User: The target is the EfeO-type cupredoxin-like domain-containing protein from Azospirillum.

Target sequence: MMSERGFAVGAAVLALWVGTAWAAEVVVEQQNKAFTPPSVTAQVGDTLTFTNGDLYTHNMFSGTLGHEFNLGGQNPGEKKSIRLTKAGTFEVECQIHPRMHLTVTVK

Starting antibody Fv, numbered sequentially along each chain: VH: EVQLVQSGAEVKKPGESLKISCRGSGYSFTSYFVGWVRQMPGKGLEWMGIIYPEYGEARYSPSFQGQVTISADKSINTAYLQWSSLKASDTAMYYCARVDVDWSTFNEWSDYWGQGTLVTVSS VL: DIQMTQSPSSLSASVGDRVTITCRASQSIRSYLNWYQQKPGKTPKLLIYAASKLQSGVPSRFSGSGSGTDFTLTISSLQPEDFATYYCQQDFIPDKISFGQGTKVEIK

Folding the sequences together gives this model.
């Protein structure tokens, strides 16, 4: 006698809370004069890392109030990172290529 | 020799349009940015915005966004500053400058300046 | 916004004096700081870029130093032609480039 099935097997999606002691790394690649992905979401304490997949130098800066930074030049294949210390939404741009635009939302 | 030559002084009334020019010579015009700086009478220097003539797209300081248009015509090595509707508060000296960039750090500096264009707006 | 505060607002000094002008940023701008000279009725002239690099053709009596928030322009031996207003300028945030309010140097 095999009739002990009273419940449908549901996969519970366990929501992992970002904000543990570990800093997550959010990676954005620069390719074809664009940020990939063009928007990201992160948590306070995370690291935002930029990679350069183009054959020329890029720059990353933010002029958003309260989120100002400039990372200087980034050569092909080089990585540059910032630690995200404040919640909010800010824009990242390149001084040379004004159409390069990334939206970052930090929760 | 590097030169930036600006158009002559202007006397205008409120509500009129104006386009002033800055012509670069003695260098590769499309290899540098052109910046615009306002100096109100008796006041200091104010950064207005910048353009890279190779791409033709301008970047503005927040207080000038939507107030002026910066453009360039690289075929004649010329940058422009333009108002669609002048105000009396636009009375100032306007400088263009060649902006050089360090490709390693992306520091920017204005190494050569135009002679200035005096714009007077009065009713 | 990054605010640039110069000190002093004006000074008087004798020919041959060592003159020091300071510029303070409201937050770190690393070495993204330039110095300009403007003589009365004249266009601005670049003196120092990237905090400490001397522009070509500028006399060696001019020097720049500092990083982070505190920067200094020094004139080692003031000359009569150095009568001018001096401006610092940050380029750390390209959208929000800003100048200090200026320092007027008068010769006694």
């Amino acid at each position: 006698m095999m009739s002990e099935r009273g419940f449908a097997v549901g996969a519970a999606v366990l929501a992992l809370w970002v904000g543990t002691a570990w800093a997550a790394e959010v990676v954005v690649e620069q390719q074809n004069k664009a940020f990939t992905p063009p928007s990201v979401t992160a948590q306070v304490g995370d690291t935002l890392t930029f990679t350069n997949g183009d054959l020329y130098t890029h720059n990353m800066f933010s002029g958003t109030l309260g989120h100002e930074f400039n990372l200087g030049g980034q050569n092909p294949g080089e990585k540059k990172s910032i630690r995200l210390t404040k919640a909010g939404t800010f824009e990242v741009e390149c001084q040379i290529h004004p159409r390069m635009h990334l939206t970052v939302t930090v929760k | 020799e590097v030169q930036l030559v600006q158009s002559g002084a202007e006397v205008k009334k409120p509500g009129e349009s104006l386009k002033i020019s800055c012509r670069g010579s003695g260098y590769s015009f499309t290899s540098y940015f052109v910046g615009w700086v306002r100096q109100m009478p008796g006041k200091g220097l104010e950064w207005m915005g910048i353009i890279y003539p190779e791409y033709g797209e301008a970047r503005y300081s927040p207080s000038f966004q939507g107030q002026v248009t910066i453009s360039a015509d690289k075929s004649i090595n010329t940058a422009y500053l333009q108002w669609s509707s002048l105000k009396a508060s636009d009375t100032a000296m306007y400088y263009c400058a060649r902006v050089d960039v360090d490709w390693s750090t992306f520091n920017e500096w204005s190494d050569y300046w135009g002679q200035g264009t005096l714009v007077t707006v009065s009713s | 916004d990054i605010q640039m505060t110069q000190s002093p607002s004006s000074l008087s000094a004798s020919v041959g004096d060592r003159v020091t002008i300071t510029c303070r940023a409201s937050q770190s701008i690393r070495s993204y700081l330039n110095w300009y000279q403007q003589k009365p009725g004249k266009t601005p002239k670049l003196l120092i870029y990237a905090a400490s690099k001397l522009q070509s053709g500028v006399p060696s009596r001019f020097s720049g130093s500092g990083s982070g928030t505190d920067f200094t322009l020094t004139i080692s031996s003031l000359q009569p032609e150095d009568f001018a207003t001096y401006y610092c300028q940050q380029d750390f945030i390209p959208d929000k480039i800003s100048f200090g309010q200026g320092t007027k140097v008068e010769i006694k």

Model: All structures here are computer models, and every effect on binding is predicted from them rather than measured.

User: What happens with heavy-chain E108G/light-chain P94L?

Model: This candidate ranks worse, so the parent sequence stays. Heavy-chain Glu108 in CDR-H3 hydrogen-bonds to target Gln95, while light-chain Pro94 in CDR-L3 rests against target Phe61 and Gln95. Glycine cannot make that side-chain bond, and leucine may loosen the loop, but the mutant's placement is too uncertain to tell.

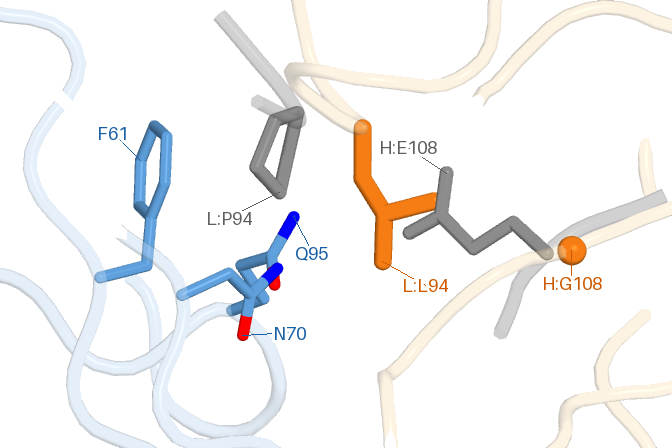
Light-chain P94L and heavy-chain E108G near target Phe61, Asn70 and Gln95, with old side chains gray, new ones orange and target residues blue. In every panel, a dashed line is a polar contact in that particular model; the description keeps to bonds found in a majority of the models.

User: And light-chain R30H/P94L?

Model: Predicted binding is reduced, again without a reliable docking position, and neither mutation is kept. Arg30 in CDR-L1 only grazes target Asn70, Leu71 and Gly72. Suspicion falls on P94L, which both candidates share, though it is not tested alone.

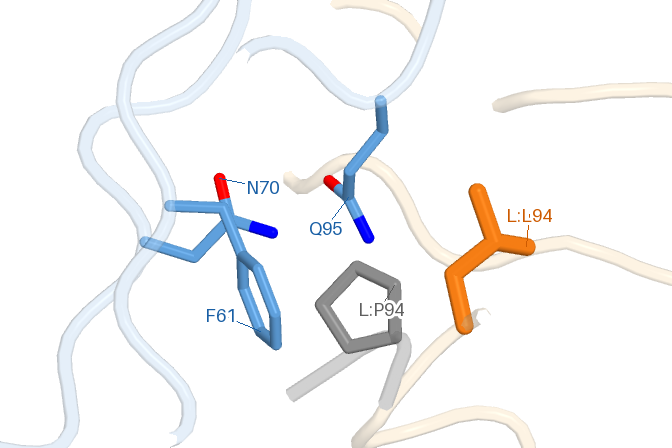
Light-chain P94L beside target Phe61, Asn70 and Gln95.

User: What about heavy-chain F33R/W103Y?

Model: It ranks better and becomes the parent sequence. In CDR-H1, Phe33 lies against target Ile96, whereas Arg33 hydrogen-bonds to the target's Gln95 backbone. In CDR-H3, Tyr103 preserves tryptophan's contact with Ile96. Heavy-chain Tyr55 and Arg59 gain hydrogen bonds at target Arg99 and Pro98, respectively, while heavy-chain Ser104 loses one to target Gly73. The new polar contacts may help, but neither mutation can be credited separately.

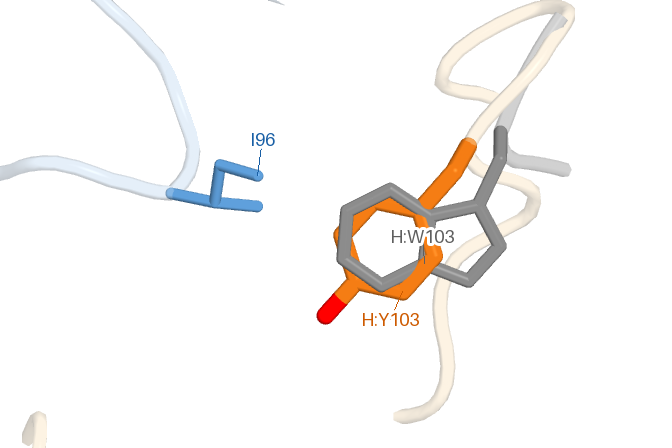
Heavy-chain W103Y beside target Ile96.

User: How does heavy-chain V101I do?

Model: Predicted binding is essentially unchanged, so it is not adopted. Isoleucine turns this CDR-H3 position's glancing contact with target Gln95 and Ile96 into closer packing, which apparently is not enough.

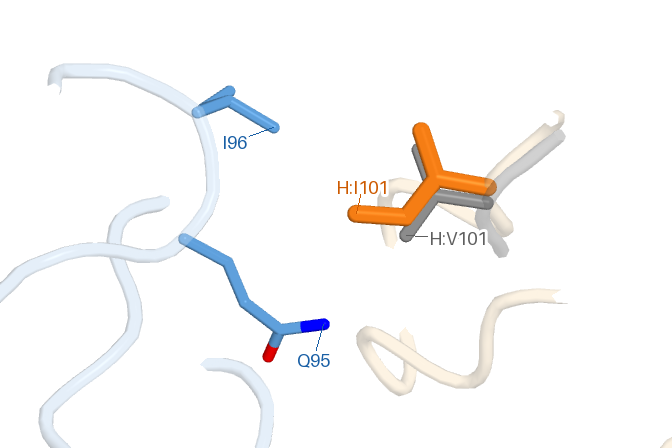
Heavy-chain V101I beside target Gln95 and Ile96.

User: And heavy-chain V99T/V101I?

Model: The pair is expected to enhance affinity, and both are carried forward. Ile101 sits against target Gln95, while neither valine nor threonine at CDR-H3 position 99 consistently reaches the target. Since V101I alone is neutral, Thr99 seems to matter, by itself or with Ile101. The contacts do not show how.

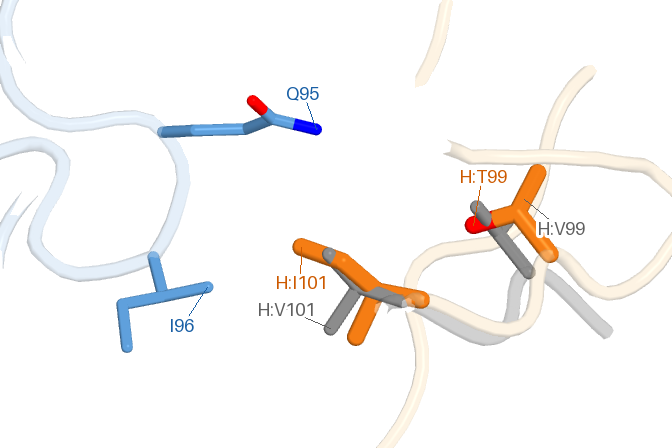
Heavy-chain V99T/V101I with target Gln95 and Ile96.

User: What does light-chain D95S do?

Model: It ranks about level with the parent sequence, which stays. Asp95 in CDR-L3 touches target Phe61 and sits near the like-charged target Glu93. Serine keeps the contact and removes the charge, and heavy-chain Glu57 settles against target Arg99, with no clear benefit.

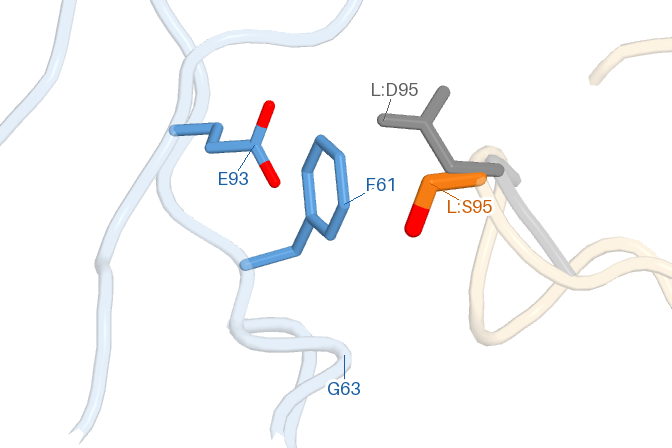
Light-chain D95S near target Phe61, Gly63 and Glu93.

User: What about light-chain R30K?

Model: This is a better predicted binder and the new parent sequence. Arg30 by now hydrogen-bonds to the backbone of target Asn70, and lysine does the same. Both offer a positively charged donor, so the contacts leave the gain unexplained.

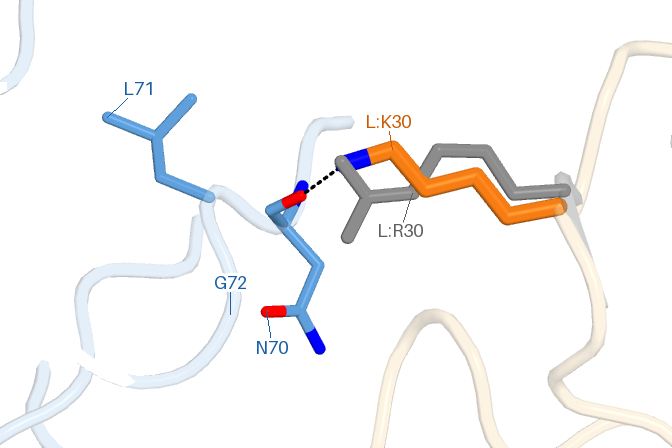
Light-chain R30K near target Asn70, Leu71 and Gly72.

User: And heavy-chain Y103N?

Model: By the model, it is less likely to bind, so Tyr103 stays. Asparagine gives up the contact with target Ile96 and merely brushes target Thr57. That hydrophobic isoleucine probably favors a broad ring, which both tryptophan and tyrosine supply.

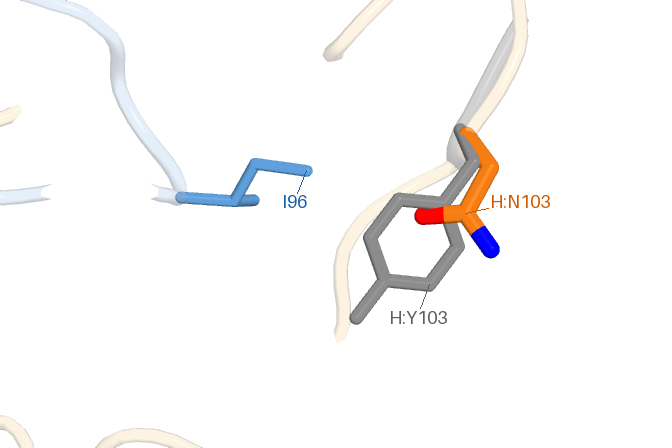
Heavy-chain Y103N beside target Ile96.

User: How does heavy-chain F106W/light-chain D95A fare?

Model: It ranks worse and is dropped. Heavy-chain Phe106 in CDR-H3 nestles among target Thr57, His58, Asn59, Gly73, Gln95 and Ile96. Tryptophan also reaches Gly72 but loses the backbone hydrogen bond to Gln95. Light-chain Ala95 still touches target Phe61, while light-chain Ile93 leaves target Phe69. The larger ring may shift the loop, though alanine could also contribute.

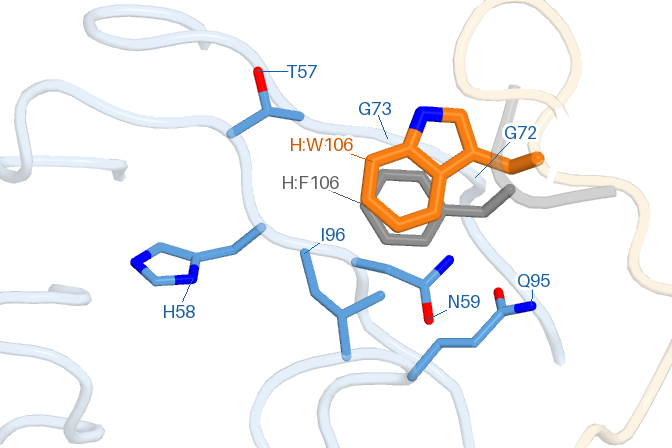
Heavy-chain F106W among target Thr57, His58, Asn59, Gly72, Gly73, Gln95 and Ile96.

User: What about heavy-chain E108S?

Model: Predicted binding is improved, and Ser108 joins the parent sequence. Serine retains the hydrogen bond to target Gln95. Heavy-chain Arg33 gains one to the same residue, and heavy-chain Phe106 reaches target Gly72. A small, neutral side chain may let its neighbors fit more closely.

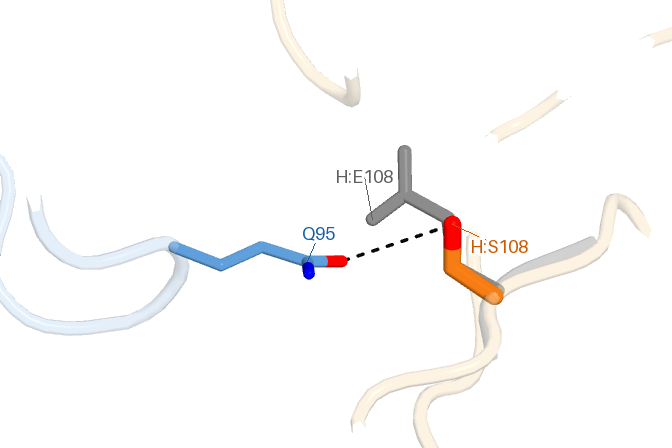
Heavy-chain E108S beside target Gln95.

User: And heavy-chain D100N?

Model: The ranking hardly moves, so Asp100 stays. Neither residue at this CDR-H3 position makes a lasting target contact, which may be why removing the charge matters little.

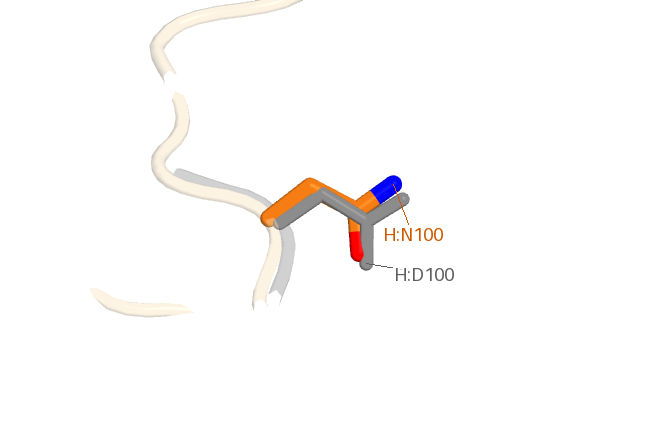
Heavy-chain D100N, with no target residue close enough to draw.

User: What happens with heavy-chain R33S/R59L?

Model: It is a far poorer predicted binder and is discarded. Ser33 loses arginine's hydrogen bond and packing with target Gln95. In CDR-H2, Arg59 forms a salt bridge with target Glu93 and a hydrogen bond to the target's Pro98 backbone, whereas leucine only skims target Phe61 and Glu93. Heavy-chain Tyr55 also loses its hold on target Arg99. The lost polar links are a likely cause, but each mutation's share is unknown.

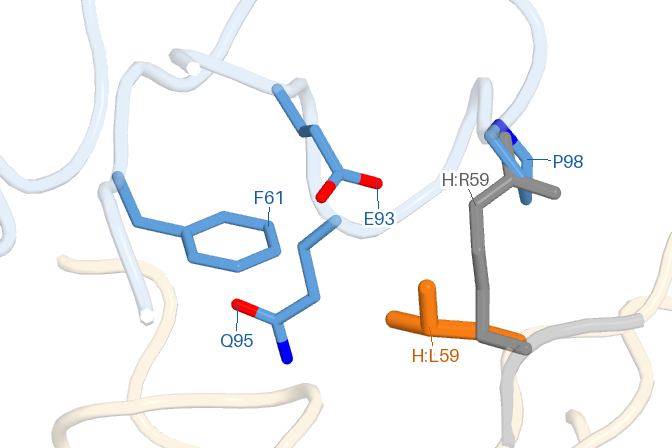
Heavy-chain R59L near target Phe61, Glu93, Gln95 and Pro98, with the old binder laid onto the new pose.

User: How about heavy-chain W109Y/light-chain D95S?

Model: This candidate ranks better, and both mutations are kept. Heavy-chain position 109 in CDR-H3 has no stable target contact with either ring. Light-chain Ser95 keeps target Phe61 without the repulsion from target Glu93, and light-chain Ile93 gains target Phe61 and Gly63. D95S alone is neutral in an earlier parent sequence, so the gain may depend on Tyr109 or on the mutations adopted since.

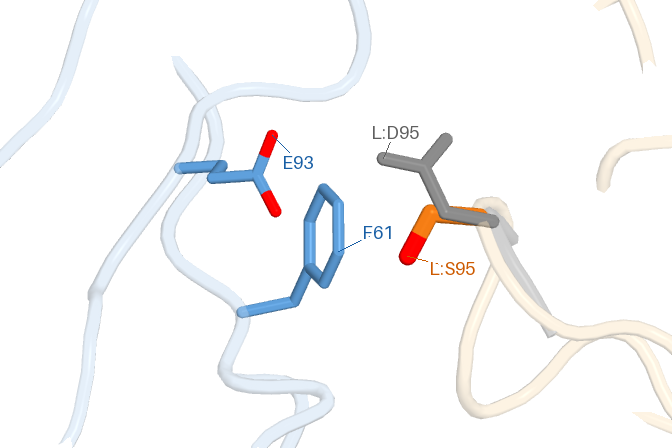
Light-chain D95S beside target Phe61 and Glu93.

User: And heavy-chain Y52A/I101L?

Model: These are expected to reduce affinity, and the parent sequence stands. Tyr52 in CDR-H2 lies against target Gln95 and Pro98 and hydrogen-bonds to the Gln95 backbone, while alanine scarcely reaches Pro98. Leu101 keeps isoleucine's contact with Gln95. The backbone bond to Gln95 from heavy-chain Phe106 disappears, though heavy-chain Arg33 gains one. Losing the tyrosine looks the likelier cause, but it is not isolated.

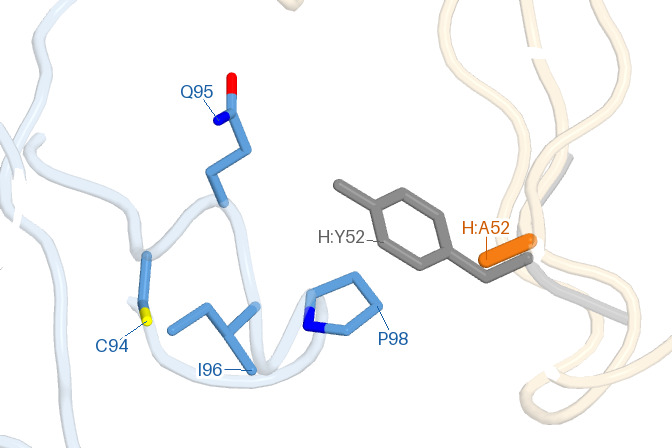
Heavy-chain Y52A near target Cys94, Gln95, Ile96 and Pro98.

User: What does light-chain P94V do?

Model: Predicted binding is reduced, so proline stays. Valine keeps target Phe61 but loses Gln95, and light-chain Ser95 slips off Phe61. A new salt bridge between light-chain Lys96 and target Glu68 does not compensate. Together with the P94L candidates, this suggests that proline's rigid ring holds CDR-L3 in a suitable shape.

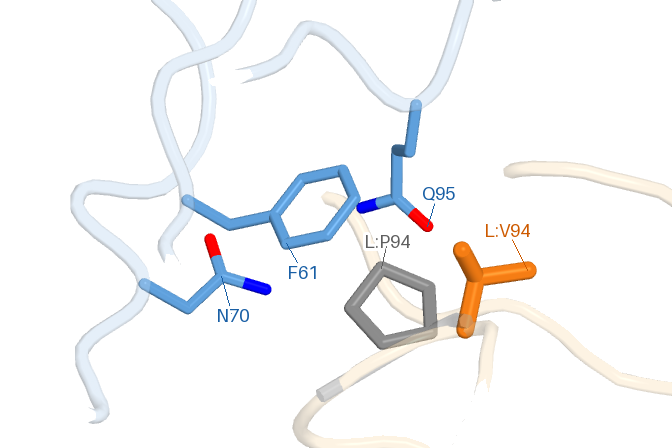
Light-chain P94V near target Phe61, Asn70 and Gln95.

User: And light-chain I93R?

Model: It ranks far worse and is not kept. Ile93 in CDR-L3 fits against target Phe61, Gly63 and Glu68, but with arginine the complex cannot be modelled reliably. A long, charged side chain may suit this partly hydrophobic patch poorly, despite the nearby glutamate.

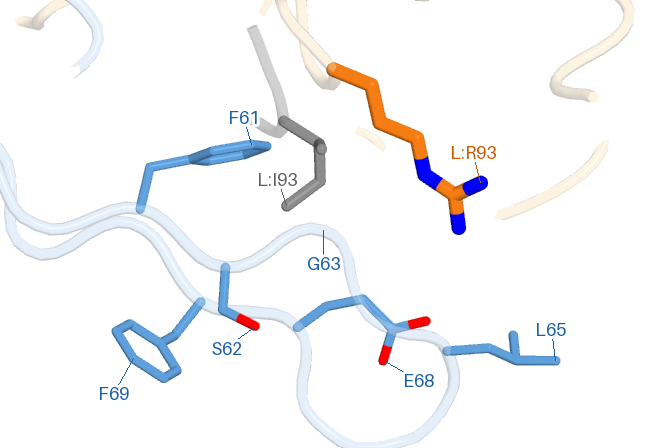
Light-chain I93R near target Phe61, Ser62, Gly63, Leu65, Glu68 and Phe69.

User: Which sequence comes out best, and what does this target want?

Model: The best carries heavy-chain F33R/V99T/V101I/W103Y/E108S/W109Y and light-chain R30K/D95S. It ranks far better than the start, and its interface is modelled with confidence.

Final sequence: VH: EVQLVQSGAEVKKPGESLKISCRGSGYSFTSYRVGWVRQMPGKGLEWMGIIYPEYGEARYSPSFQGQVTISADKSINTAYLQWSSLKASDTAMYYCARTDIDYSTFNSYSDYWGQGTLVTVSS VL: DIQMTQSPSSLSASVGDRVTITCRASQSIKSYLNWYQQKPGKTPKLLIYAASKLQSGVPSRFSGSGSGTDFTLTISSLQPEDFATYYCQQDFIPSKISFGQGTKVEIK

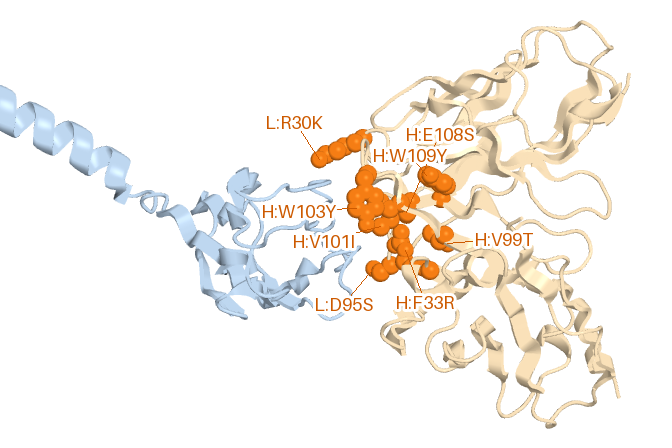
The whole final complex, with the target pale blue, the binder pale orange and side chains that differ from the start as orange spheres.

The predictions favor aromatic rings around the target loop from Gln95 to Pro98: heavy-chain Tyr52, Tyr103 and Phe106. Beside them, heavy-chain Arg59 and Glu57 supply opposite charges for target Glu93 and Arg99, and heavy-chain Tyr55 lies against target Pro98 and Arg99. Small, polar serine is favored over glutamate at heavy-chain 108.

On the light chain, the predictions favor hydrophobic Ile93 and rigid Pro94 against target Phe61, with Phe92, Tyr32 and Lys30 gathered around target Asn70.

They argue against replacing light-chain Pro94, putting arginine at light-chain 93, or shrinking heavy-chain Tyr103 to asparagine. With less certainty, because these mutations come in pairs, they also disfavor enlarging heavy-chain Phe106, trimming heavy-chain Tyr52, or removing heavy-chain Arg33 and Arg59.